Engineer: How does a small binder cover a patch of hydrophobic side chains, mostly on helices, while accommodating the aspartates on either side? That is the problem at this site on the putative monooxygenase YcnE from Alphaproteobacteria.

The target sequence is: MIVITGQAAIAADKLEAFRPVAERQVTLSRKEEGCLNYGYYEDAMAPGTFLFYEEWKDQAAVDFHFAQAYCLEFMAAAGDLSSTPPKVNIHQVENTQVIG

The starting minibinder is: QMPDLPGVSIRRVETDRDADGRPIIRVEFVLDGRPKELIIEVDEPLLAFAPVVARIAIVRNLEELRRSGDPRNVVNLRR

The two are predicted to dock like this:
Amino acid sequence: MIVITGQAAIAADKLEAFRPVAERQVTLSRKEEGCLNYGYYEDAMAPGTFLFYEEWKDQAAVDFHFAQAYCLEFMAAAGDLSSTPPKVNIHQVENTQVIG
Amino acid sequence: QMPDLPGVSIRRVETDRDADGRPIIRVEFVLDGRPKELIIEVDEPLLAFAPVVARIAIVRNLEELRRSGDPRNVVNLRR
């Protein structure tokens, strides 16, 4: 399993433009067979700061996802709308323990 | 941090401009022990994602990059 985390800071006057772009990315990503989870979340303690949290079956699923034209469109829009350079990290998950 | 691709070691990812002033991403990497360079033609906003874009371009073109004897390749990701 692979986890991708993305962070973007969006200025208040850009939020109206950003939300439909983010919603489209989430909607299309969740339709991919290899997508286990995809969401975006605003930091309640830092308005305009967003976390994208993604879970993918394996590296092949990630590579297929990144090859989608809509993903390049999303990255271009996020880069254009962000006030600071977005940060993206890809995490190889060695083990998952379910608590509870 | 991005996991390594089999046989690929990315050495450097830099943003630059071509002769016409258009944005590019320049990737220096080693593929199967051979030094390679990939020039990626991009729209301006993609410069913010240079390391991710570098991986995308290598993955999308990996079979061709392995077959090519040319140490430099150019790919286009502009709209």

Analyst: The binder lays its first helix across target Phe66, Leu72, Met75 and Ala76, reaching target Asp63 at one end and Asp80 at the other. Structures and outcomes alike are computed, not measured, with each effect drawn from comparing predicted interfaces.

Engineer: Binder Pro45, early in that helix, rests against target Ala76, Gly79 and Asp80. What does Pro45→Val do?

Analyst: The variant ranks higher and becomes the best design so far. Valine touches the same residues, but the binder shifts: its Pro3 reaches target Gln59, and its Leu46 and Leu77 meet target Leu72 as its Ile56 lets go. Removing the rigid proline ring may let the helix settle differently.

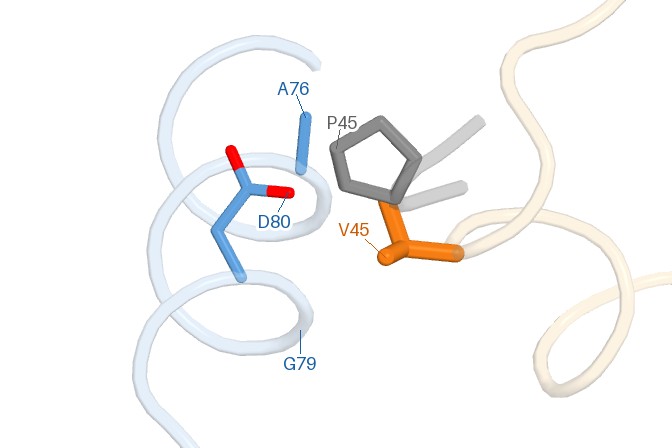
Binder Pro45→Val, with the old side chain gray, the new one orange, and target Ala76, Gly79 and Asp80 blue. Each close-up shows one of several predicted models, with close polar atoms joined by dashes; the text goes by what most predictions agree on, which may be fewer bonds.

Engineer: In the same helix, Leu46 touches target Leu72, Met75 and Ala76, and Arg55 forms a salt bridge with target Asp63. What about Leu46→Met together with Arg55→Tyr?

Analyst: That pair ranks far lower and is dropped. No reliable bound arrangement emerges, so there are no new contacts to read, and the blame cannot be assigned to either replacement.

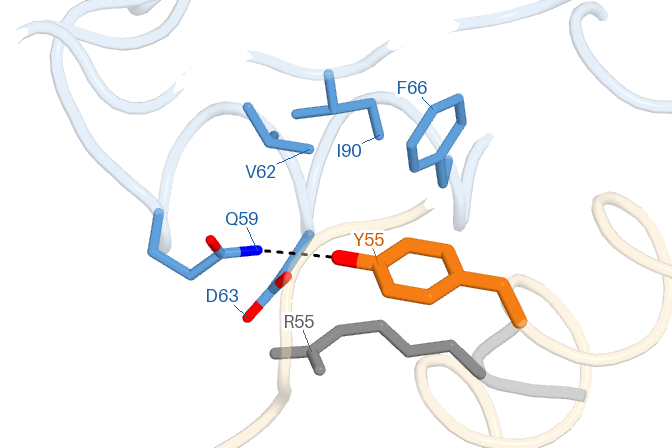
Binder Arg55→Tyr with target Gln59, Val62, Asp63, Phe66 and Ile90.

Engineer: And Leu46→His alone, changing the leucine that lies against target Leu72, Met75 and Ala76?

Analyst: It is predicted to be very harmful, so leucine stays. Again the binder cannot be placed with confidence. In this version of the helix, a polar ring may be a poor substitute for leucine's hydrophobic packing.

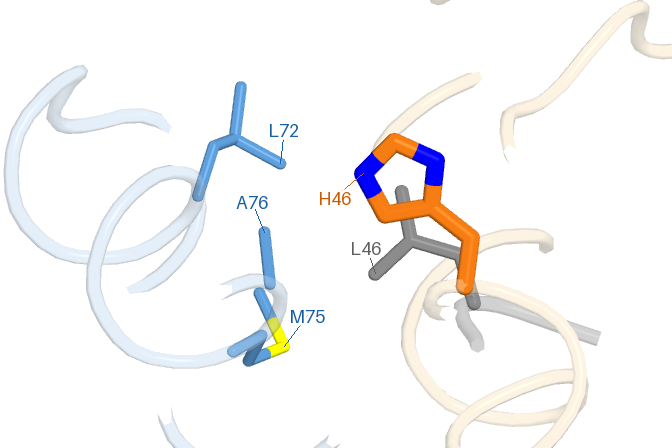
Binder Leu46→His beside target Leu72, Met75 and Ala76.

Engineer: Binder Val45 sits against target Ala76, Gly79 and Asp80. How does Val45→Gly fare?

Analyst: It ranks higher and is carried forward. The glycine backbone makes a hydrogen bond to target Asp80, although binder Leu46 loses target Leu72, and binder Arg79 loses target Ala76 and its salt bridge to Asp80. Having no side chain probably lets the backbone come close enough to bond.

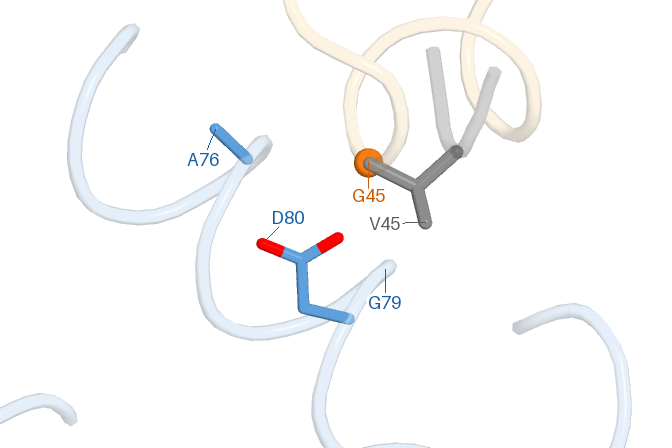
Binder Val45→Gly with target Ala76, Gly79 and Asp80.

Engineer: That leaves binder Leu46 on target Met75 and Ala76. What happens with Leu46→Glu?

Analyst: The variant ranks far below the best design so far. Glutamate keeps target Ala76 but loses Met75, while binder Phe49 picks up target Ala78. The likely cost is a negative charge partly stripped of water against a nonpolar surface.

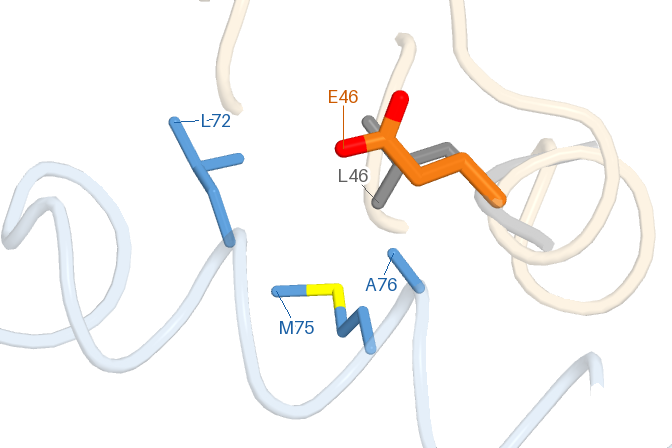
Binder Leu46→Glu near target Leu72, Met75 and Ala76.

Engineer: Asn73, on the binder's fourth strand, has no lasting contact with the target. What about Asn73→Gln?

Analyst: The ranking is about the same, and the replacement is not kept. Glutamine finds no steady partner either, so lengthening the amide presumably leaves the interface alone.

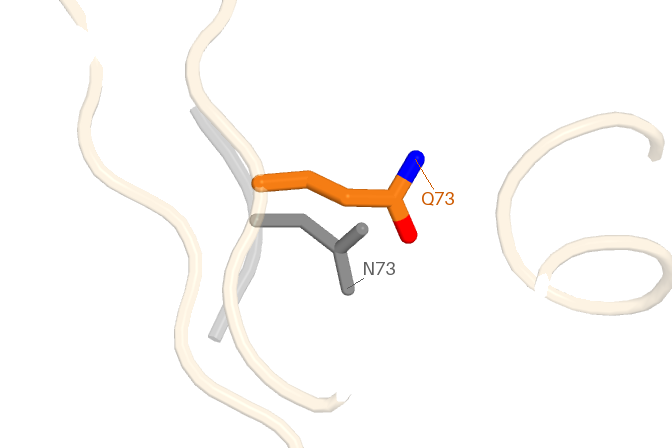
Binder Asn73→Gln, with no target residue near enough to draw.

Engineer: Binder Gly45 bonds through its backbone to target Asp80. What does Gly45→Arg do?

Analyst: It is predicted to be very harmful, and glycine stays. Arginine lies against target Ala76 and Asp80, but the backbone bond is gone, and a new hydrogen bond from binder Arg60 to the backbone of target Ala67 does not compensate. Despite the complementary charge, its bulk probably holds the helix away.

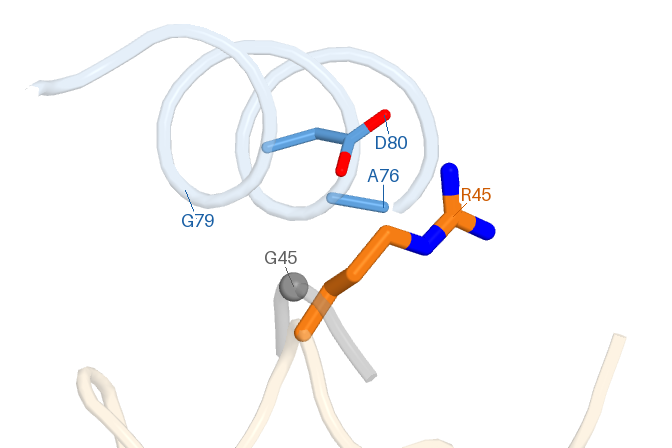
Binder Gly45→Arg with target Ala76, Gly79 and Asp80.

Engineer: Pro71 lies in a binder loop without a stable target contact. How does Pro71→Ser compare?

Analyst: It is predicted to be harmless, with no gain to carry forward. Serine does not engage the target either, which suggests the interface depends little on this position.

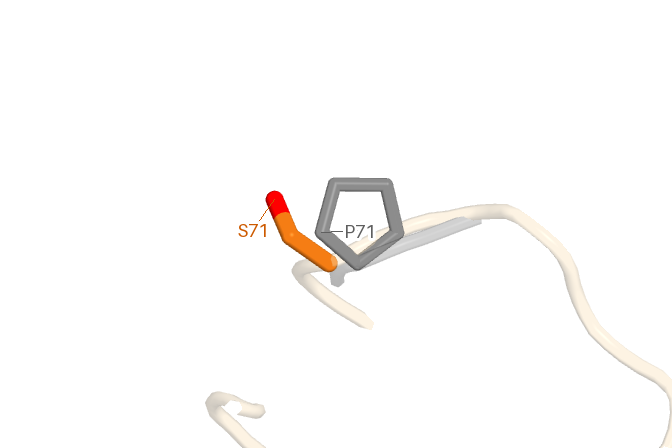
Binder Pro71→Ser, with no target residue within drawing distance.

Engineer: On the binder helix, Glu44 grazes target Asp80 and Arg55 pairs with target Asp63. What comes of Glu44→His plus Arg55→Gly?

Analyst: Together they rank about level with the best design so far, and neither is adopted. His44 still only brushes Asp80, and Gly55 gives up the salt bridge. Binder Met2 gains target Phe66 and binder Ala48 gains target Pro86, while binder Val52 loses target Met75. Gains and losses may cancel, but the separate effects are unknown.

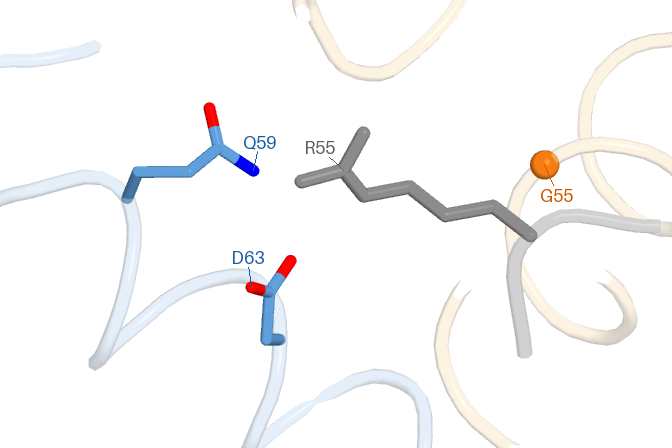
Binder Arg55→Gly with target Gln59 and Asp63.

Engineer: Phe49, on the binder helix, nestles against target Met75, Pro86 and Val88. What about Phe49→His?

Analyst: That ranks far lower. Histidine keeps target Met75 and Pro86 and hydrogen bonds to the Met75 backbone, but it loses Val88. A smaller, polar ring apparently cannot replace the hydrophobic coverage of phenylalanine.

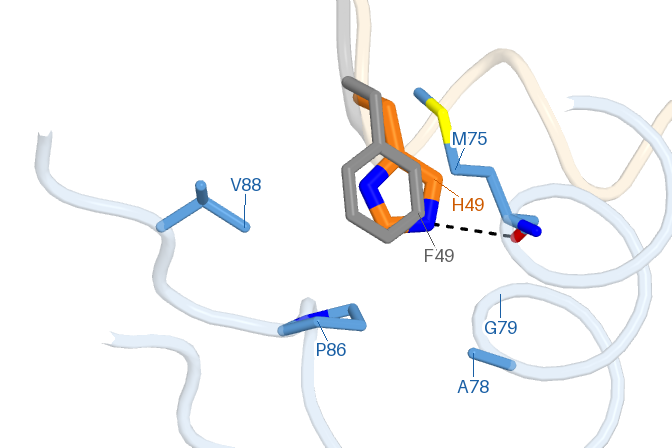
Binder Phe49→His among target Met75, Ala78, Gly79, Pro86 and Val88.

Engineer: And Phe49→Gln, at that same contact with target Met75, Pro86 and Val88?

Analyst: This too is predicted to be very harmful, so phenylalanine remains. Glutamine touches target Met75 and bonds to the backbone of Pro86, again without Val88. Both variants suggest that nonpolar packing is worth more here than an added hydrogen bond.

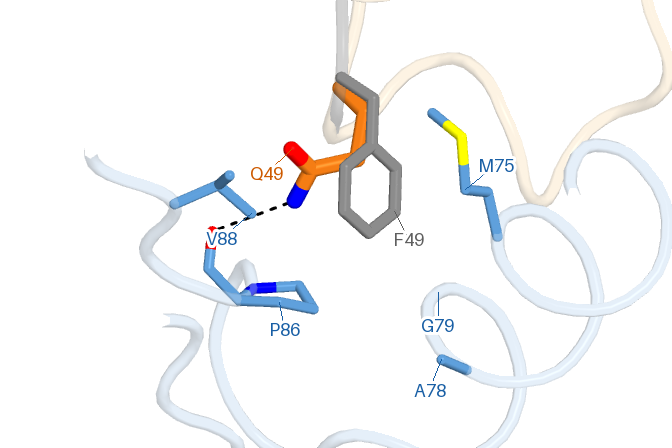
Binder Phe49→Gln among target Met75, Ala78, Gly79, Pro86 and Val88.

Engineer: Binder Leu46 touches target Met75 and Ala76, and Val52, further along the binder helix, touches target Phe66 and Met75. What do Leu46→His and Val52→Ile do together?

Analyst: The pair ranks higher, and both enter the best design so far. His46 keeps leucine's contacts and adds a hydrogen bond to the backbone of target Leu72. Ile52 keeps valine's and extends to target Val88, plausibly filling more of the hydrophobic patch. Histidine ranks far lower in the earlier variant with binder Val45 and Val52, so its fit may depend on Gly45, Ile52 or both. Neither replacement can take the credit alone.

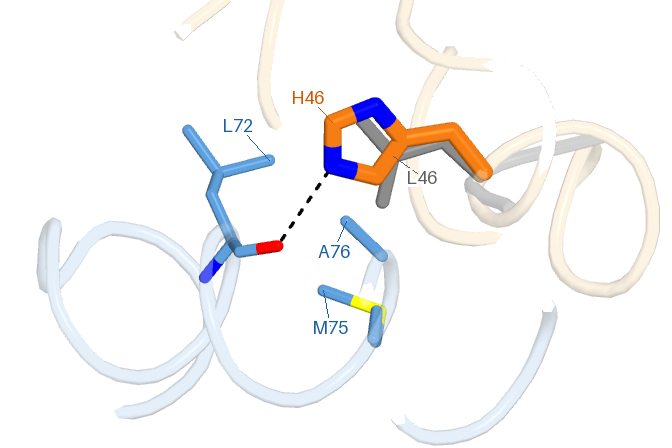
Binder Leu46→His with target Leu72, Met75 and Ala76.

Engineer: Pro3, in a loop near the binder's N-terminus, leans on target Gln59. How does Pro3→Arg rank?

Analyst: About the same, so proline is retained. Arginine holds the contact and adds a hydrogen bond from its backbone to target Gln59. The contacts do not explain why that brings no gain.

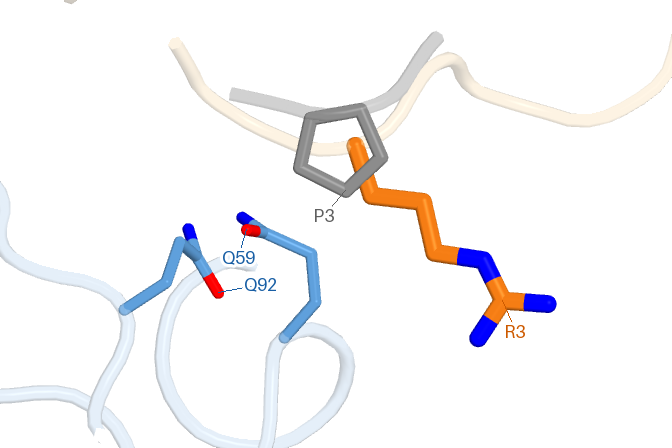
Binder Pro3→Arg near target Gln59 and Gln92.

Engineer: What about Gly45→Met, where the binder backbone bonds to target Asp80?

Analyst: The variant ranks far lower and is set aside. Methionine contacts target Ala76 and Asp80 without that bond, and binder His46 loses both target Met75 and its bond to Leu72. Binder Met2 leaves target Gln59, while binder Arg55 reaches it and binder Pro3 meets target Gln92. A long side chain seems to dislodge its neighbour as well.

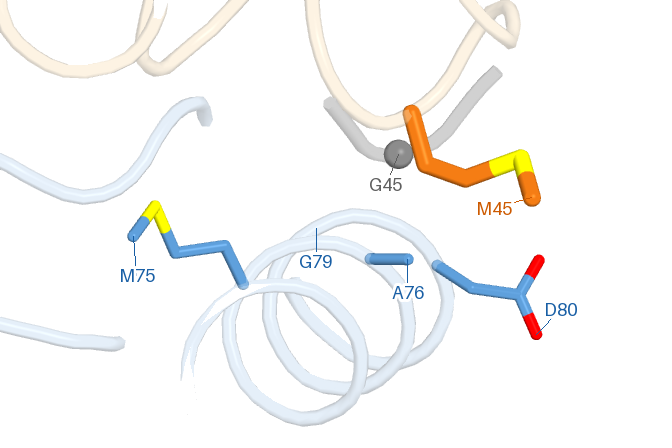
Binder Gly45→Met with target Met75, Ala76, Gly79 and Asp80.

Engineer: And Gly45→Lys, putting a positive side chain where glycine bonds to target Asp80?

Analyst: It is predicted to be very harmful, leaving glycine in place. Lysine rests on target Ala76 and Asp80 with neither a salt bridge nor the backbone bond. Binder His46 and Met2 lose the same contacts as in the methionine variant, and binder Pro3 again meets target Gln92. That resemblance points to size more than charge.

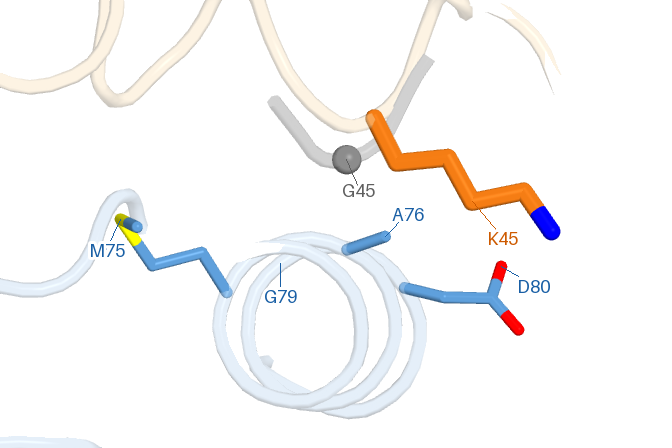
Binder Gly45→Lys with target Met75, Ala76, Gly79 and Asp80.

Engineer: In the best design so far, Ile56 on the binder helix touches target Phe66 and Leu72. What does Ile56→Ala do?

Analyst: It is predicted to be helpful and is kept. Alanine touches only Phe66, but binder Val53 and Arg60 now meet target Leu72, and binder Val59 meets target Ala67. The smaller side chain probably lets the surrounding helix sit closer.

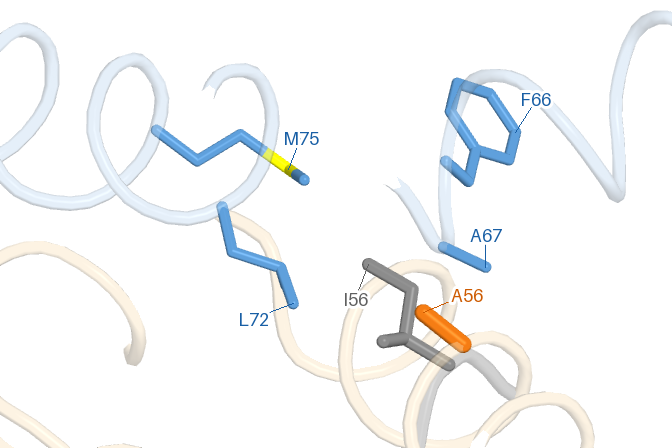
Binder Ile56→Ala with target Phe66, Ala67, Leu72 and Met75.

Engineer: Binder Arg55 still forms its salt bridge with target Asp63. How does Arg55→Met fare?

Analyst: It ranks lower, so arginine stays. Methionine hardly reaches Asp63, and binder Met2 loses target Gln59 and Ile90. The charge pair probably contributes here, although the level result for Arg55→Gly with Glu44→His suggests that its loss can be offset in another setting.

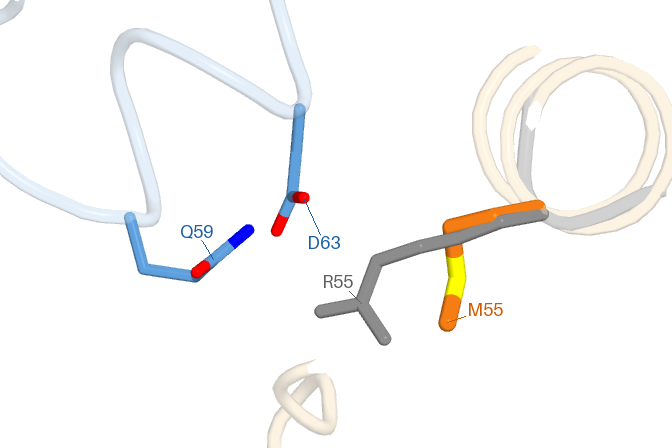
Binder Arg55→Met beside target Gln59 and Asp63.

Engineer: Leu77, in a binder loop, lies against target Leu72. What about Leu77→Met?

Analyst: The ranking is essentially unchanged, and leucine is retained. Methionine keeps the contact with target Leu72, though binder Val53 loses it. Either hydrophobic side chain appears to serve.

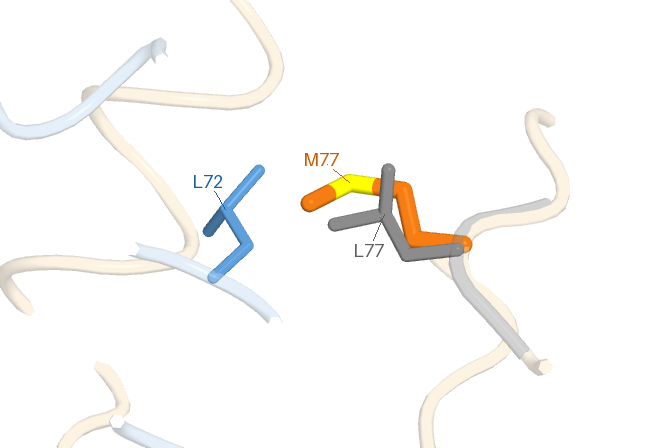
Binder Leu77→Met next to target Leu72.

Engineer: Which design ranks highest overall?

Analyst: The one carrying Pro45→Gly, Leu46→His, Val52→Ile and Ile56→Ala. It ranks far higher than the start, and its interface is predicted with confidence, though whether it really binds is unknown.

Its sequence is: QMPDLPGVSIRRVETDRDADGRPIIRVEFVLDGRPKELIIEVDEGHLAFAPIVARAAIVRNLEELRRSGDPRNVVNLRR

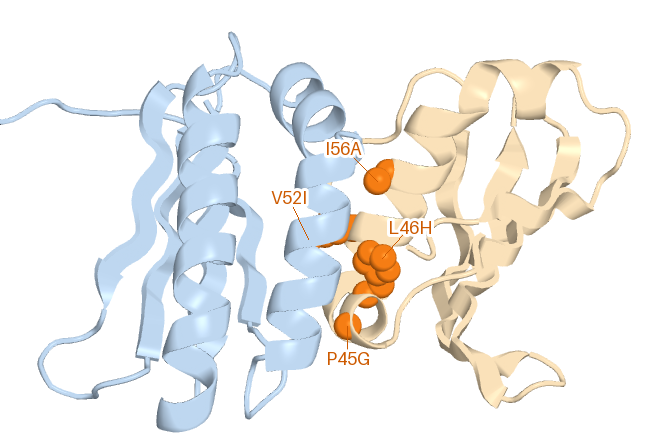
The whole final complex, with the target pale blue, the binder pale orange and the side chains that differ from the start as orange spheres.

Engineer: So what does this target want from a binder?

Analyst: The predictions favor a close-fitting helix with a hydrophobic centre. Binder Phe49 covers target Met75, Pro86 and Val88, with binder Ile52 alongside on target Phe66, Met75 and Val88. Small residues flank them: glycine at binder position 45, bonding through its backbone to target Asp80, and alanine at 56, against target Phe66. Binder position 46 covers target Met75 and Ala76, either as leucine or as histidine in the company of Gly45 and Ile52. Arginine at binder position 55 is preferred over methionine opposite target Asp63.

Around the helix, binder Met2 and Pro3 touch target Gln59, binder Leu77 meets target Leu72, and binder Arg79 pairs with target Asp80 in the final design. Binder positions 3 and 77 tolerate the replacements tried, as do 71 and 73 away from the interface. The predictions argue most strongly against long side chains at binder position 45, a negative charge at 46, and polar replacements at 49, even those that add a hydrogen bond.